# Fitting a helical minibinder to a DUF5615 protein

A surface that mixes hydrophobic and charged side chains poses a chemical problem for a binder. Covering the nonpolar groups can release water favorably, but any polar group covered along with them needs a replacement for the water it loses. The target here, a DUF5615 domain-containing protein from Rubrobacteraceae, presented such a site, with leucines, valines and a tryptophan among arginines and acidic residues.

Target sequence: MRLILDAHVSGPVVGEALKREGHDIFAVDQRPDLEGLSDENLLALAVEEGRVLVTANVRHFLPLLRQMSVRGESHPGCILIPRSVRSEDFGAIINGTLKLLECTSQEDWIDRVAWIPK

Starting binder sequence: DEEELKEQARRLAEDLLEEAEESDDEDEVEYARFVLSIVEHYLDDEERSPQAERMIRTLVSNYYAQ

The two are predicted to dock like this:
């Protein structure tokens, strides 16, 4: 699966673990040239790259996804990290992501929004 | 089948709003509002966009998955 990790999702820990499972990971926190990237531009990058977005910034991304959906615009999918899952709980993020991706294709994720288990 | 999906979508939105109102989690409130907005768009669109229907089927399936 092709994924993009929001800057607050650890590229070195979460990203590398997902790569070891065979996924193609774009980790924003490992890209100094993308420092300060807005949520709108990150979503646009995810759409352009055809990557499932992984983020804990639910309140900012859901309105953007809603606007796309109402306008009939597709997005490549989004995995939401609930507030109850701390950003340093790398195991929960890694294992929850792998479980959500299990037995799915990139096409299955188009317009899909799903939660990491609490 | 289509009428069943509409009924399931309405129930989903109602369930999520009730759960969100009982929760202190603002992210769950925002998710419930997101789902409600999608459902209302689908229910009010008599042309029944294939994209809107796909989104609703995915949301309903994920919510009621066993």
């Amino acid at each position: 699966m092709r994924l993009i990790l929001d800057a607050h999702v650890s590229g070195p820990v979460v990203g590398e673990a997902l790569k070891r499972e065979g996924h193609d990971i774009f980790a924003v926190d490992q890209r100094p040239d993308l420092e300060g990237l807005s949520d709108e531009n990150l979503l646009a990058l995810a759409v352009e790259e055809g990557r499932v977005l992984v983020t804990a910034n639910v309140r900012h991304f859901l309105p953007l996804l809603r606007q796309m959906s109402v306008r009939g615009e597709s997005h490549p999918g989004c995995i939401l990290i609930p507030r109850s899952v701390r950003s340093e709980d790398f195991g929960a993020i890694i294992n929850g992501t792998l479980k959500l991706l299990e037995c799915t294709s990139q096409e299955d994720w188009i317009d899909r929004v799903a939660w990491i288990p609490k | 089948d289509e009428e069943e999906l509409k009924e399931q979508a309405r129930r989903l939105a109602e369930d999520l709003l009730e759960e969100a109102e009982e929760s202190d989690d603002e992210d769950e409130v925002e998710y419930a509002r997101f789902v409600l907005s999608i459902v209302e768009h689908y229910l009010d669109d008599e042309e029944r966009s294939p994209q809107a229907e796909r989104m609703i089927r995915t949301l309903v399936s994920n919510y009621y998955a066993q």

All structures and effects on binding were computed rather than measured, and the predictions may be mistaken.

The 66-residue minibinder approached the target with its second and third helices. Helix 2 lay along the target helix bearing L62 and R66, while helix 3 reached the target's loops around E73 and D111 and the adjoining strand. Each trial introduced one or more mutations into the parent sequence, meaning the best design up to that point.

## The contact faces of helices 2 and 3

In trial 1, with Y31F in helix 2, binding was expected to stay level with that of the parent sequence. The binder's tyrosine had rested against the target's L62 and W115, and phenylalanine kept that arrangement while also reaching L80. The hydroxyl group therefore seemed dispensable among these hydrophobic neighbors. The mutation was not retained.

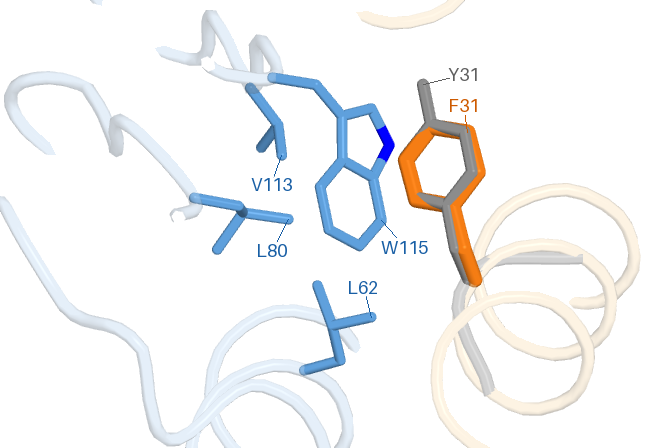
Y31F beside target L62, L80, V113 and W115, with the old side chain in gray, the new one in orange and target residues in blue. Here and below, any dashes link polar atoms that lie close in one sampled model; the text follows the consensus of the predictions, so the two can differ.

The binder bearing Q51N, T58H and Y63H, all in helix 3, was predicted to outperform the parent sequence in trial 2. The shorter N51 stayed against the target's G72 and preserved a hydrogen bond to the E73 backbone. H58 lay against target R112, as threonine had, and added hydrogen bonds to the backbone of D108 and I110. Binder position 63 had no persistent contact with either side chain. The histidine's new bonds offered a plausible explanation, but no mutation was tested alone. All three entered the parent sequence.

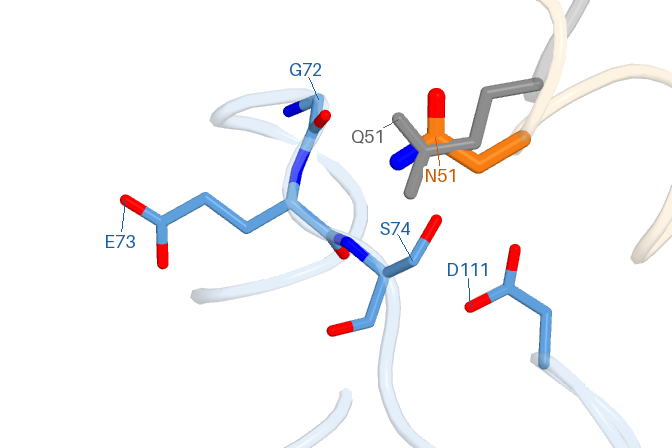
Q51N beside target G72, E73, S74 and D111.

Applied together in trial 3, D25F, E26L and Y31F were predicted to be detrimental to binding. The binder's loop residue D25 had grazed target R83, whereas phenylalanine found no lasting partner. L26 only brushed target R59, with which glutamate had formed a salt bridge, and binder E30 lost contact with target L62 and P63. F31 behaved as before, so suspicion fell on the replacement of acidic residues beside arginines, although the effects were not separated. The variant was discarded.

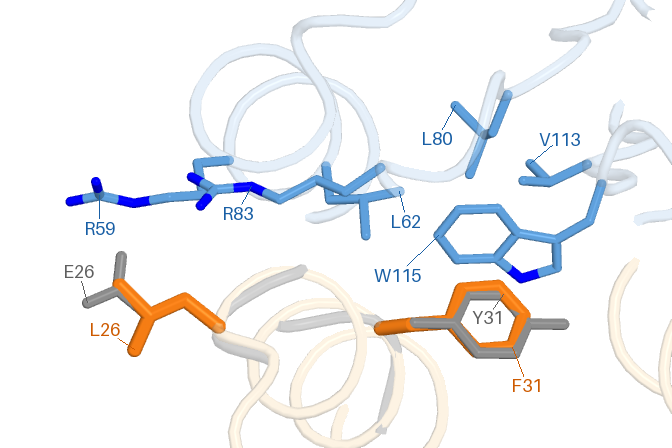
Y31F and E26L with target R59, L62, L80, R83 and W115.

## The margins of the site

The H41N variant of trial 4 showed improved binding in the prediction. Histidine, in helix 2, had leaned against the target's V70, while asparagine made no consistent contact. Perhaps a smaller polar residue was easier to accommodate here, but the contacts did not explain the gain. N41 was carried forward.

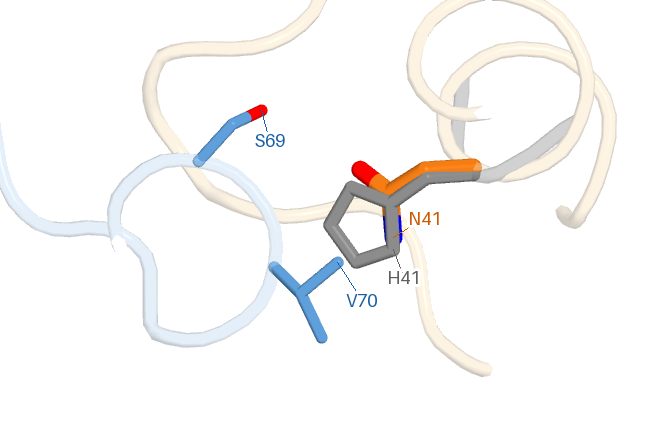
H41N near target S69 and V70.

With M55A in trial 5, binding was expected to remain about the same. The helix 3 methionine had fitted against target S69 and D111, which alanine scarcely reached. Meanwhile, binder R54 gained contact with target I110, and binder H58 formed a hydrogen bond to target R112. These adjustments may have offset the missing bulk. The parent sequence kept M55.

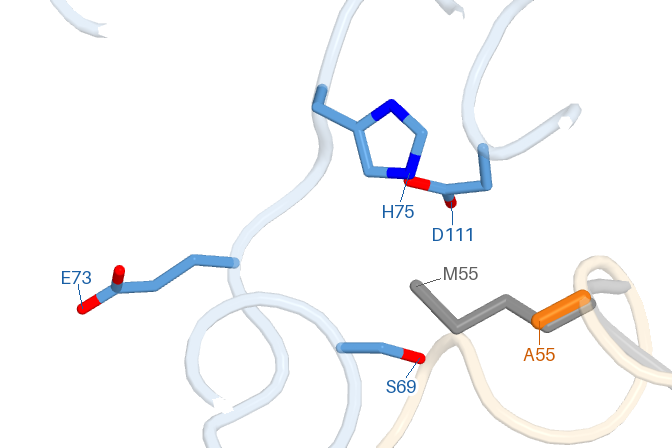
M55A among target S69, E73, H75 and D111.

In trial 6, the binder bearing E26I was predicted to perform like the parent sequence. Isoleucine, in helix 2, still lay against target R59 but could not form a salt bridge. Binder D27 gained contact with target R83, while binder E28 lost its salt bridge to K118 and binder E30 withdrew from L62 and P63. These losses seemed to cost little, as is common for ion pairs that compete with water. E26 remained.

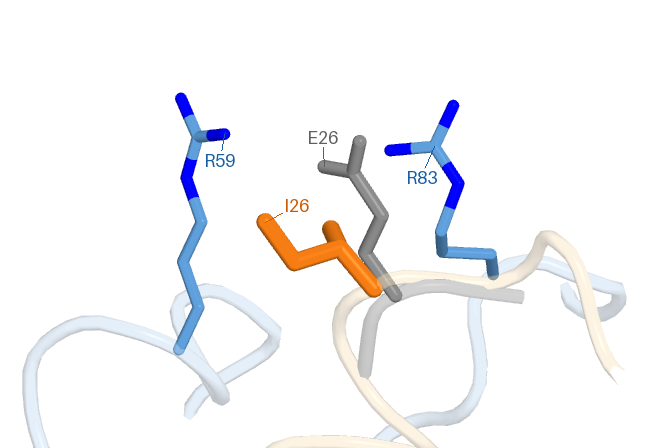
E26I near target R59 and R83.

## The target strand and the neighboring helix

Applied to helix 3 in trial 7, N62D was predicted to be beneficial. The binder's asparagine had hydrogen-bonded to the backbone of target V113, whereas aspartate formed a salt bridge with target R112. Because the two side chains are nearly the same size, the gain probably came from placing a negative charge beside the arginine. D62 joined the parent sequence.

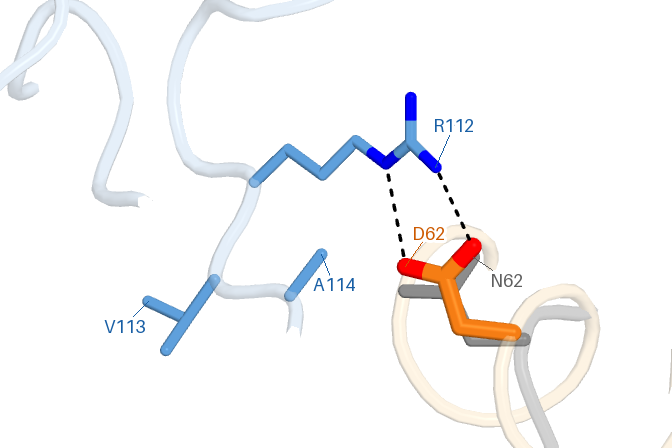
N62D beside target R112, V113 and A114.

The variant combining E30K, R54M and D62I in trial 8 showed greatly reduced predicted binding. It could not be placed reliably on the target, so its contacts were unknown. In the parent sequence, E30 had lain against target R59, L62 and P63, R54 had hydrogen-bonded to S74 and paired with D111, and D62 had paired with R112. Removing those charge pairs while putting lysine near an arginine could have spoiled the electrostatic match, but no single mutation could be blamed. None was kept.

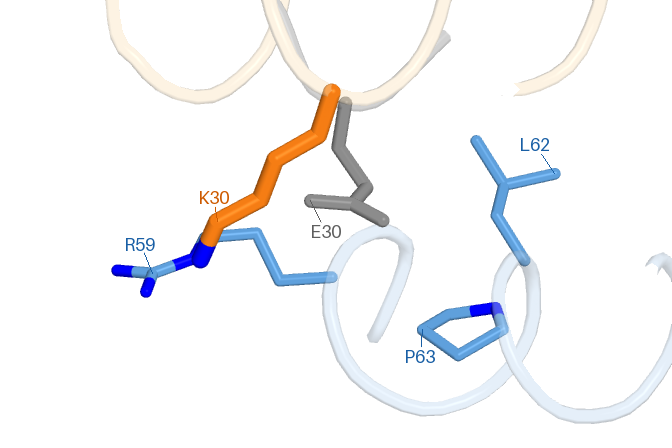
E30K, laid onto the earlier design's pose, beside target R59, L62 and P63.

When Y31F was introduced into the updated parent sequence in trial 9, binding was again expected to hold steady. Phenylalanine added target L80 to the tyrosine's partners, L62 and W115, suggesting that either ring served this patch about equally well. Y31 stayed.

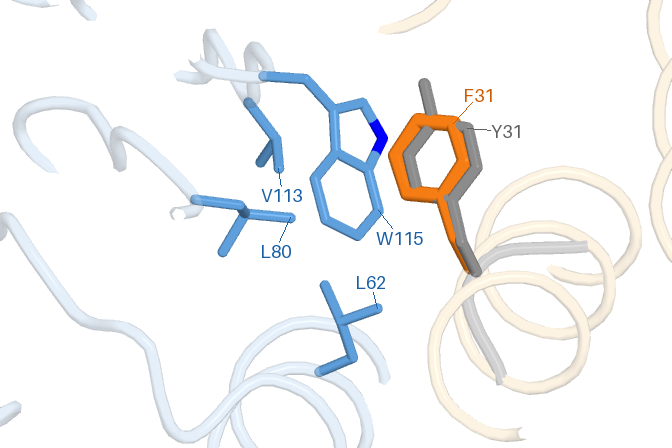
Y31F among target L62, L80, V113 and W115.

The binder bearing I38V was predicted to match the parent sequence in trial 10. Both isoleucine and valine at this helix 2 position only skimmed target S69, so shortening the side chain probably removed little from the interface. I38 was retained.

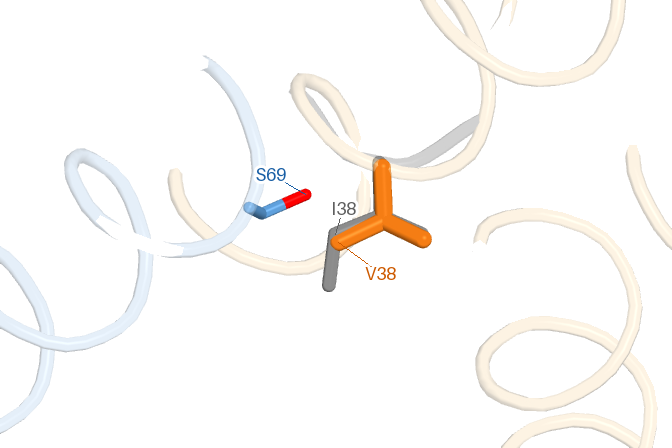
I38V near target S69.

In trial 11, L59Y in helix 3 was predicted to be strongly detrimental. The binder's leucine had only grazed target V113, while tyrosine pressed against it and hydrogen-bonded to its backbone. Binder R54 also gained a bond to the target's I110 backbone. However, binder S49 and N51 lost their hydrogen bonds to the backbone of target S69 and E73, and binder E30 lost contact with target R59. The larger ring may have shifted the binder, improving the local fit at the expense of more distant contacts. The mutation was rejected.

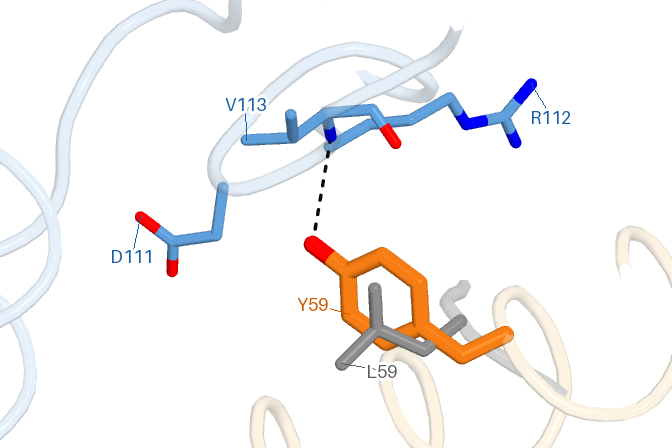
L59Y beside target D111, R112 and V113.

## The hydrophobic patch and its surroundings

The Y31E variant of trial 12 showed sharply reduced binding in the model. Glutamate still met target W115 but no longer reached L62. Nearby, binder D25 exchanged target R83 for K118 as its salt bridge partner, binder D27 engaged P82 and the R83 backbone, and binder E26 let go of R59. Since phenylalanine had been tolerated, the likely problem was the replacement of an aromatic ring by a charge in hydrophobic surroundings. The parent sequence was unchanged.

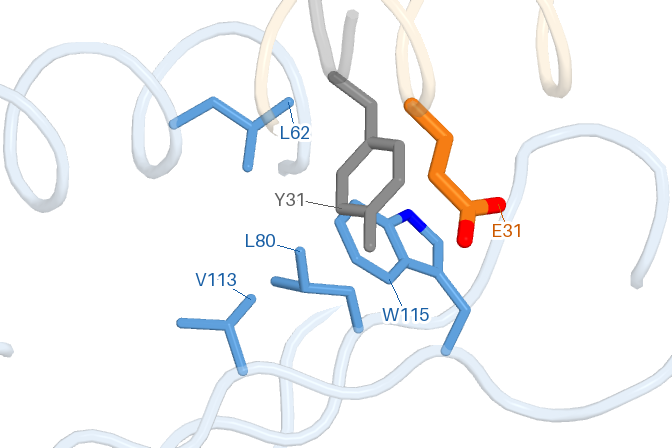
Y31E among target L62, L80, V113 and W115.

With R10E, E21R and Y31F together in trial 13, binding was expected to stay level. Binder positions 10 and 21, in helix 1, had no sustained contact with the target before or after their charges were reversed. F31 again met target L62, L80 and W115. The result was consistent with a conservative change at the interface and an exchange of charges away from it. The set was not adopted.

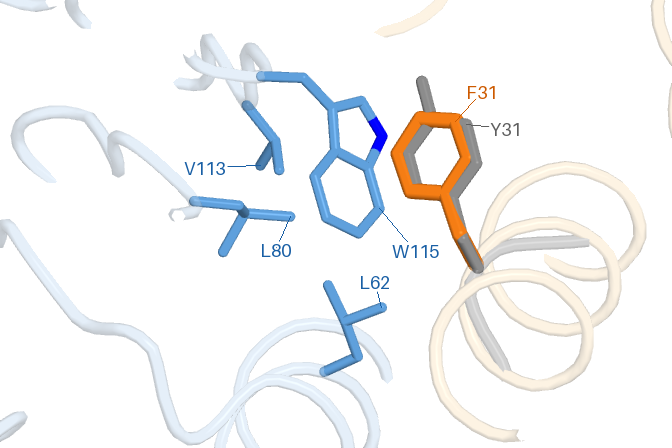
Y31F with target L62, L80, V113 and W115.

The binder bearing S37G was predicted to do about as well as the parent sequence in trial 14. Serine, in helix 2, had rested against target R66, and glycine kept only a marginal contact. The serine side chain apparently contributed little, but it remained in the design.

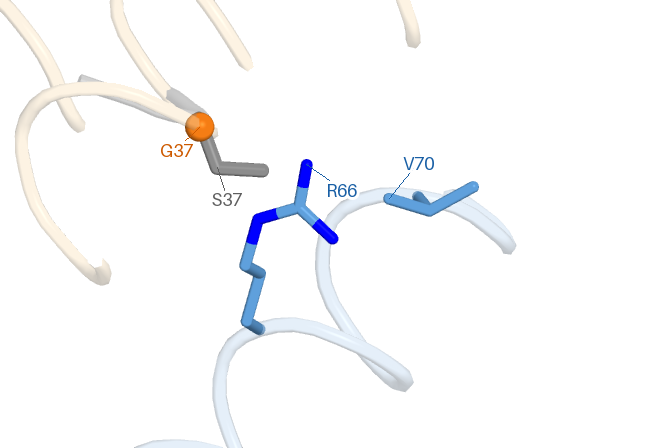
S37G near target R66 and V70.

Applied in trial 15, D62W was predicted to weaken binding. Tryptophan gave up the salt bridge with target R112 and settled against target L100, A114 and W115, while binder H58 lost contact with target D111. The new hydrophobic surface apparently did not compensate. As in trial 7, the comparison favored a negative charge at this position, and D62 was kept.

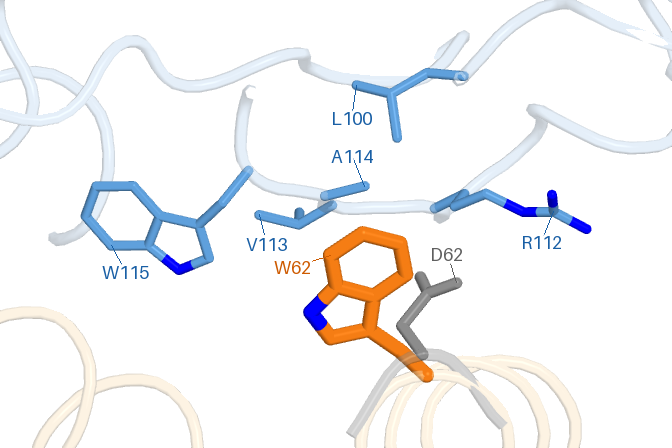
D62W among target L100, R112, V113, A114 and W115.

The variant carrying E30L, Y31F and M55A in trial 16 showed reduced predicted binding. L30 met target V58 and R59 but lost the glutamate's contacts with L62 and P63. F31 stayed against target L62 and W115, and A55 made only glancing contact with D111. Binder E26 and D27 found new contacts around target R83, while binder S49 and N51 lost hydrogen bonds to the target's S69 backbone and D111. Y31F and M55A had each been neutral alone, which left either E30L or the combination as the likely cause. The variant was set aside.

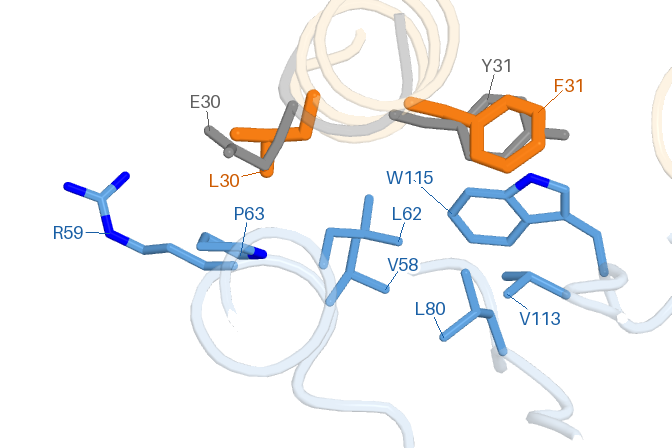
E30L and Y31F with target V58, R59, L62, P63 and W115.

## Helix 1 and the flanks of the interface

With L16A in trial 17, binding was expected to be essentially unchanged. Neither leucine nor alanine at this helix 1 position engaged the target, which probably explained the indifference. L16 stayed in the parent sequence.

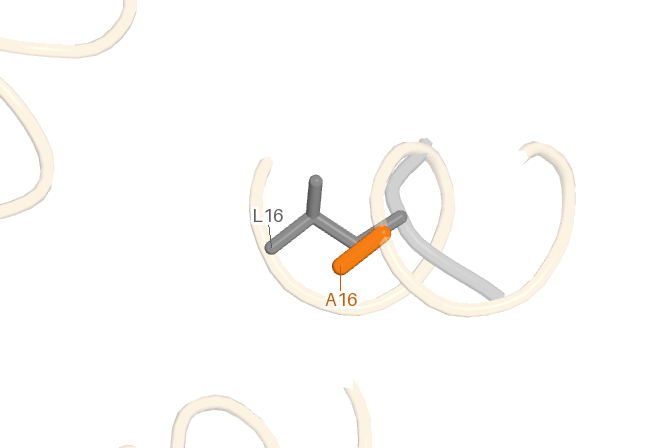
L16A, with no target residue close enough to be drawn.

The binder bearing E30L alone was predicted to perform like the parent sequence in trial 18. Leucine kept contact with target R59 but not L62 or P63, and binder E26 no longer rested against R59. E30L was thus insufficient to explain trial 16, where individually tolerated changes seemed to have become costly together. E30 was retained.

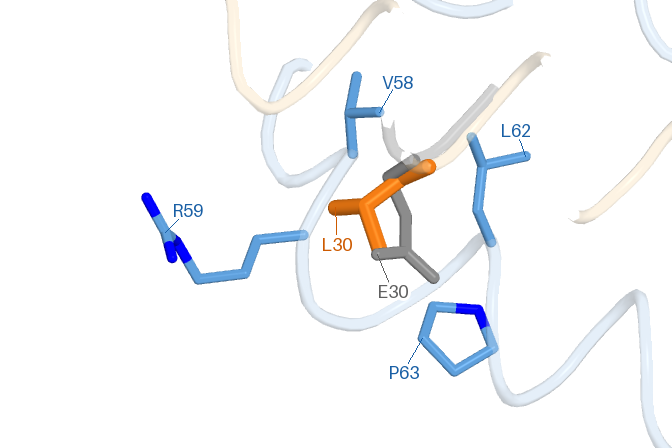
E30L beside target V58, R59, L62 and P63.

In trial 19, S37Y, M55R and L59F together were predicted to be highly detrimental. Y37 extended from target R66 to V70, R55 hydrogen-bonded to S69 while lying against D111, and F59, like leucine, only brushed V113. Binder S49 lost its bond to the target's S69 backbone, and binder N51 lost its bonds to D111 and the E73 backbone. The resemblance to trial 11 suggested that an aromatic ring at binder position 59 disturbed the fit, although the other enlarged side chains could have contributed. None was carried forward.

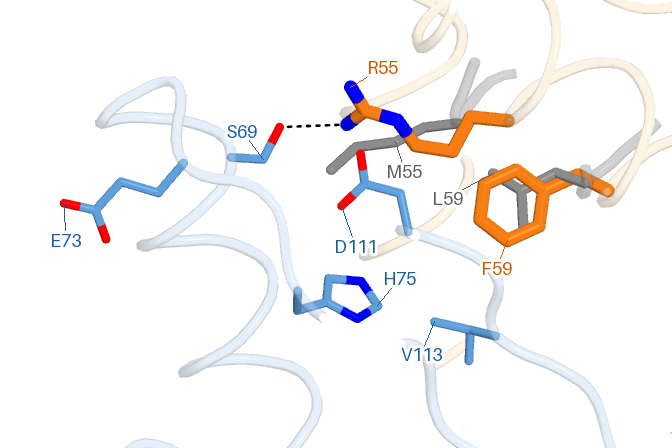
M55R and L59F with target S69, E73, H75, D111 and V113.

## What the target wants from a binder

The best design was the one established in trial 7, carrying H41N, Q51N, T58H, N62D and Y63H. It was predicted to bind far better than the starting binder, and its interface was modelled with confidence.

Final binder sequence: DEEELKEQARRLAEDLLEEAEESDDEDEVEYARFVLSIVENYLDDEERSPNAERMIRHLVSDHYAQ

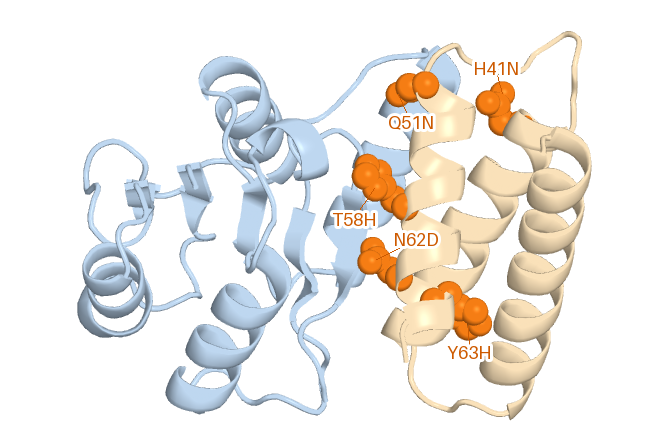
The final complex, with the target in pale blue, the binder in pale orange and side chains that differ from the start as orange spheres.

The predictions favored an aromatic contact on helix 2 combined with well-placed polar groups on helix 3. Binder position 31 suited tyrosine or phenylalanine against target L62 and W115. Binder F34 lay against target L62, L65, R66 and V113, although its importance was never tested.

On helix 3, the clearest preference was for aspartate at binder position 62, opposite target R112. Binder N51 and H58, favored as part of a group, hydrogen-bonded to the target's loops, as did S49 and R54, with R54 also pairing with target D111. Back on helix 2, asparagine was preferred to histidine at position 41, for reasons that remained unclear. Binder positions 26, 30, 37, 38 and 55 each tolerated the single substitution tried alone there.

The predictions argued against a negative charge at binder position 31, an aromatic ring in place of binder L59, and trading D62 for hydrophobic bulk. They also cautioned against removing several charges at once or assuming that neutral mutations would stay neutral in combination. New contacts at one position were a poor bargain when they came with the loss of hydrogen bonds to the target backbone at S69 and E73.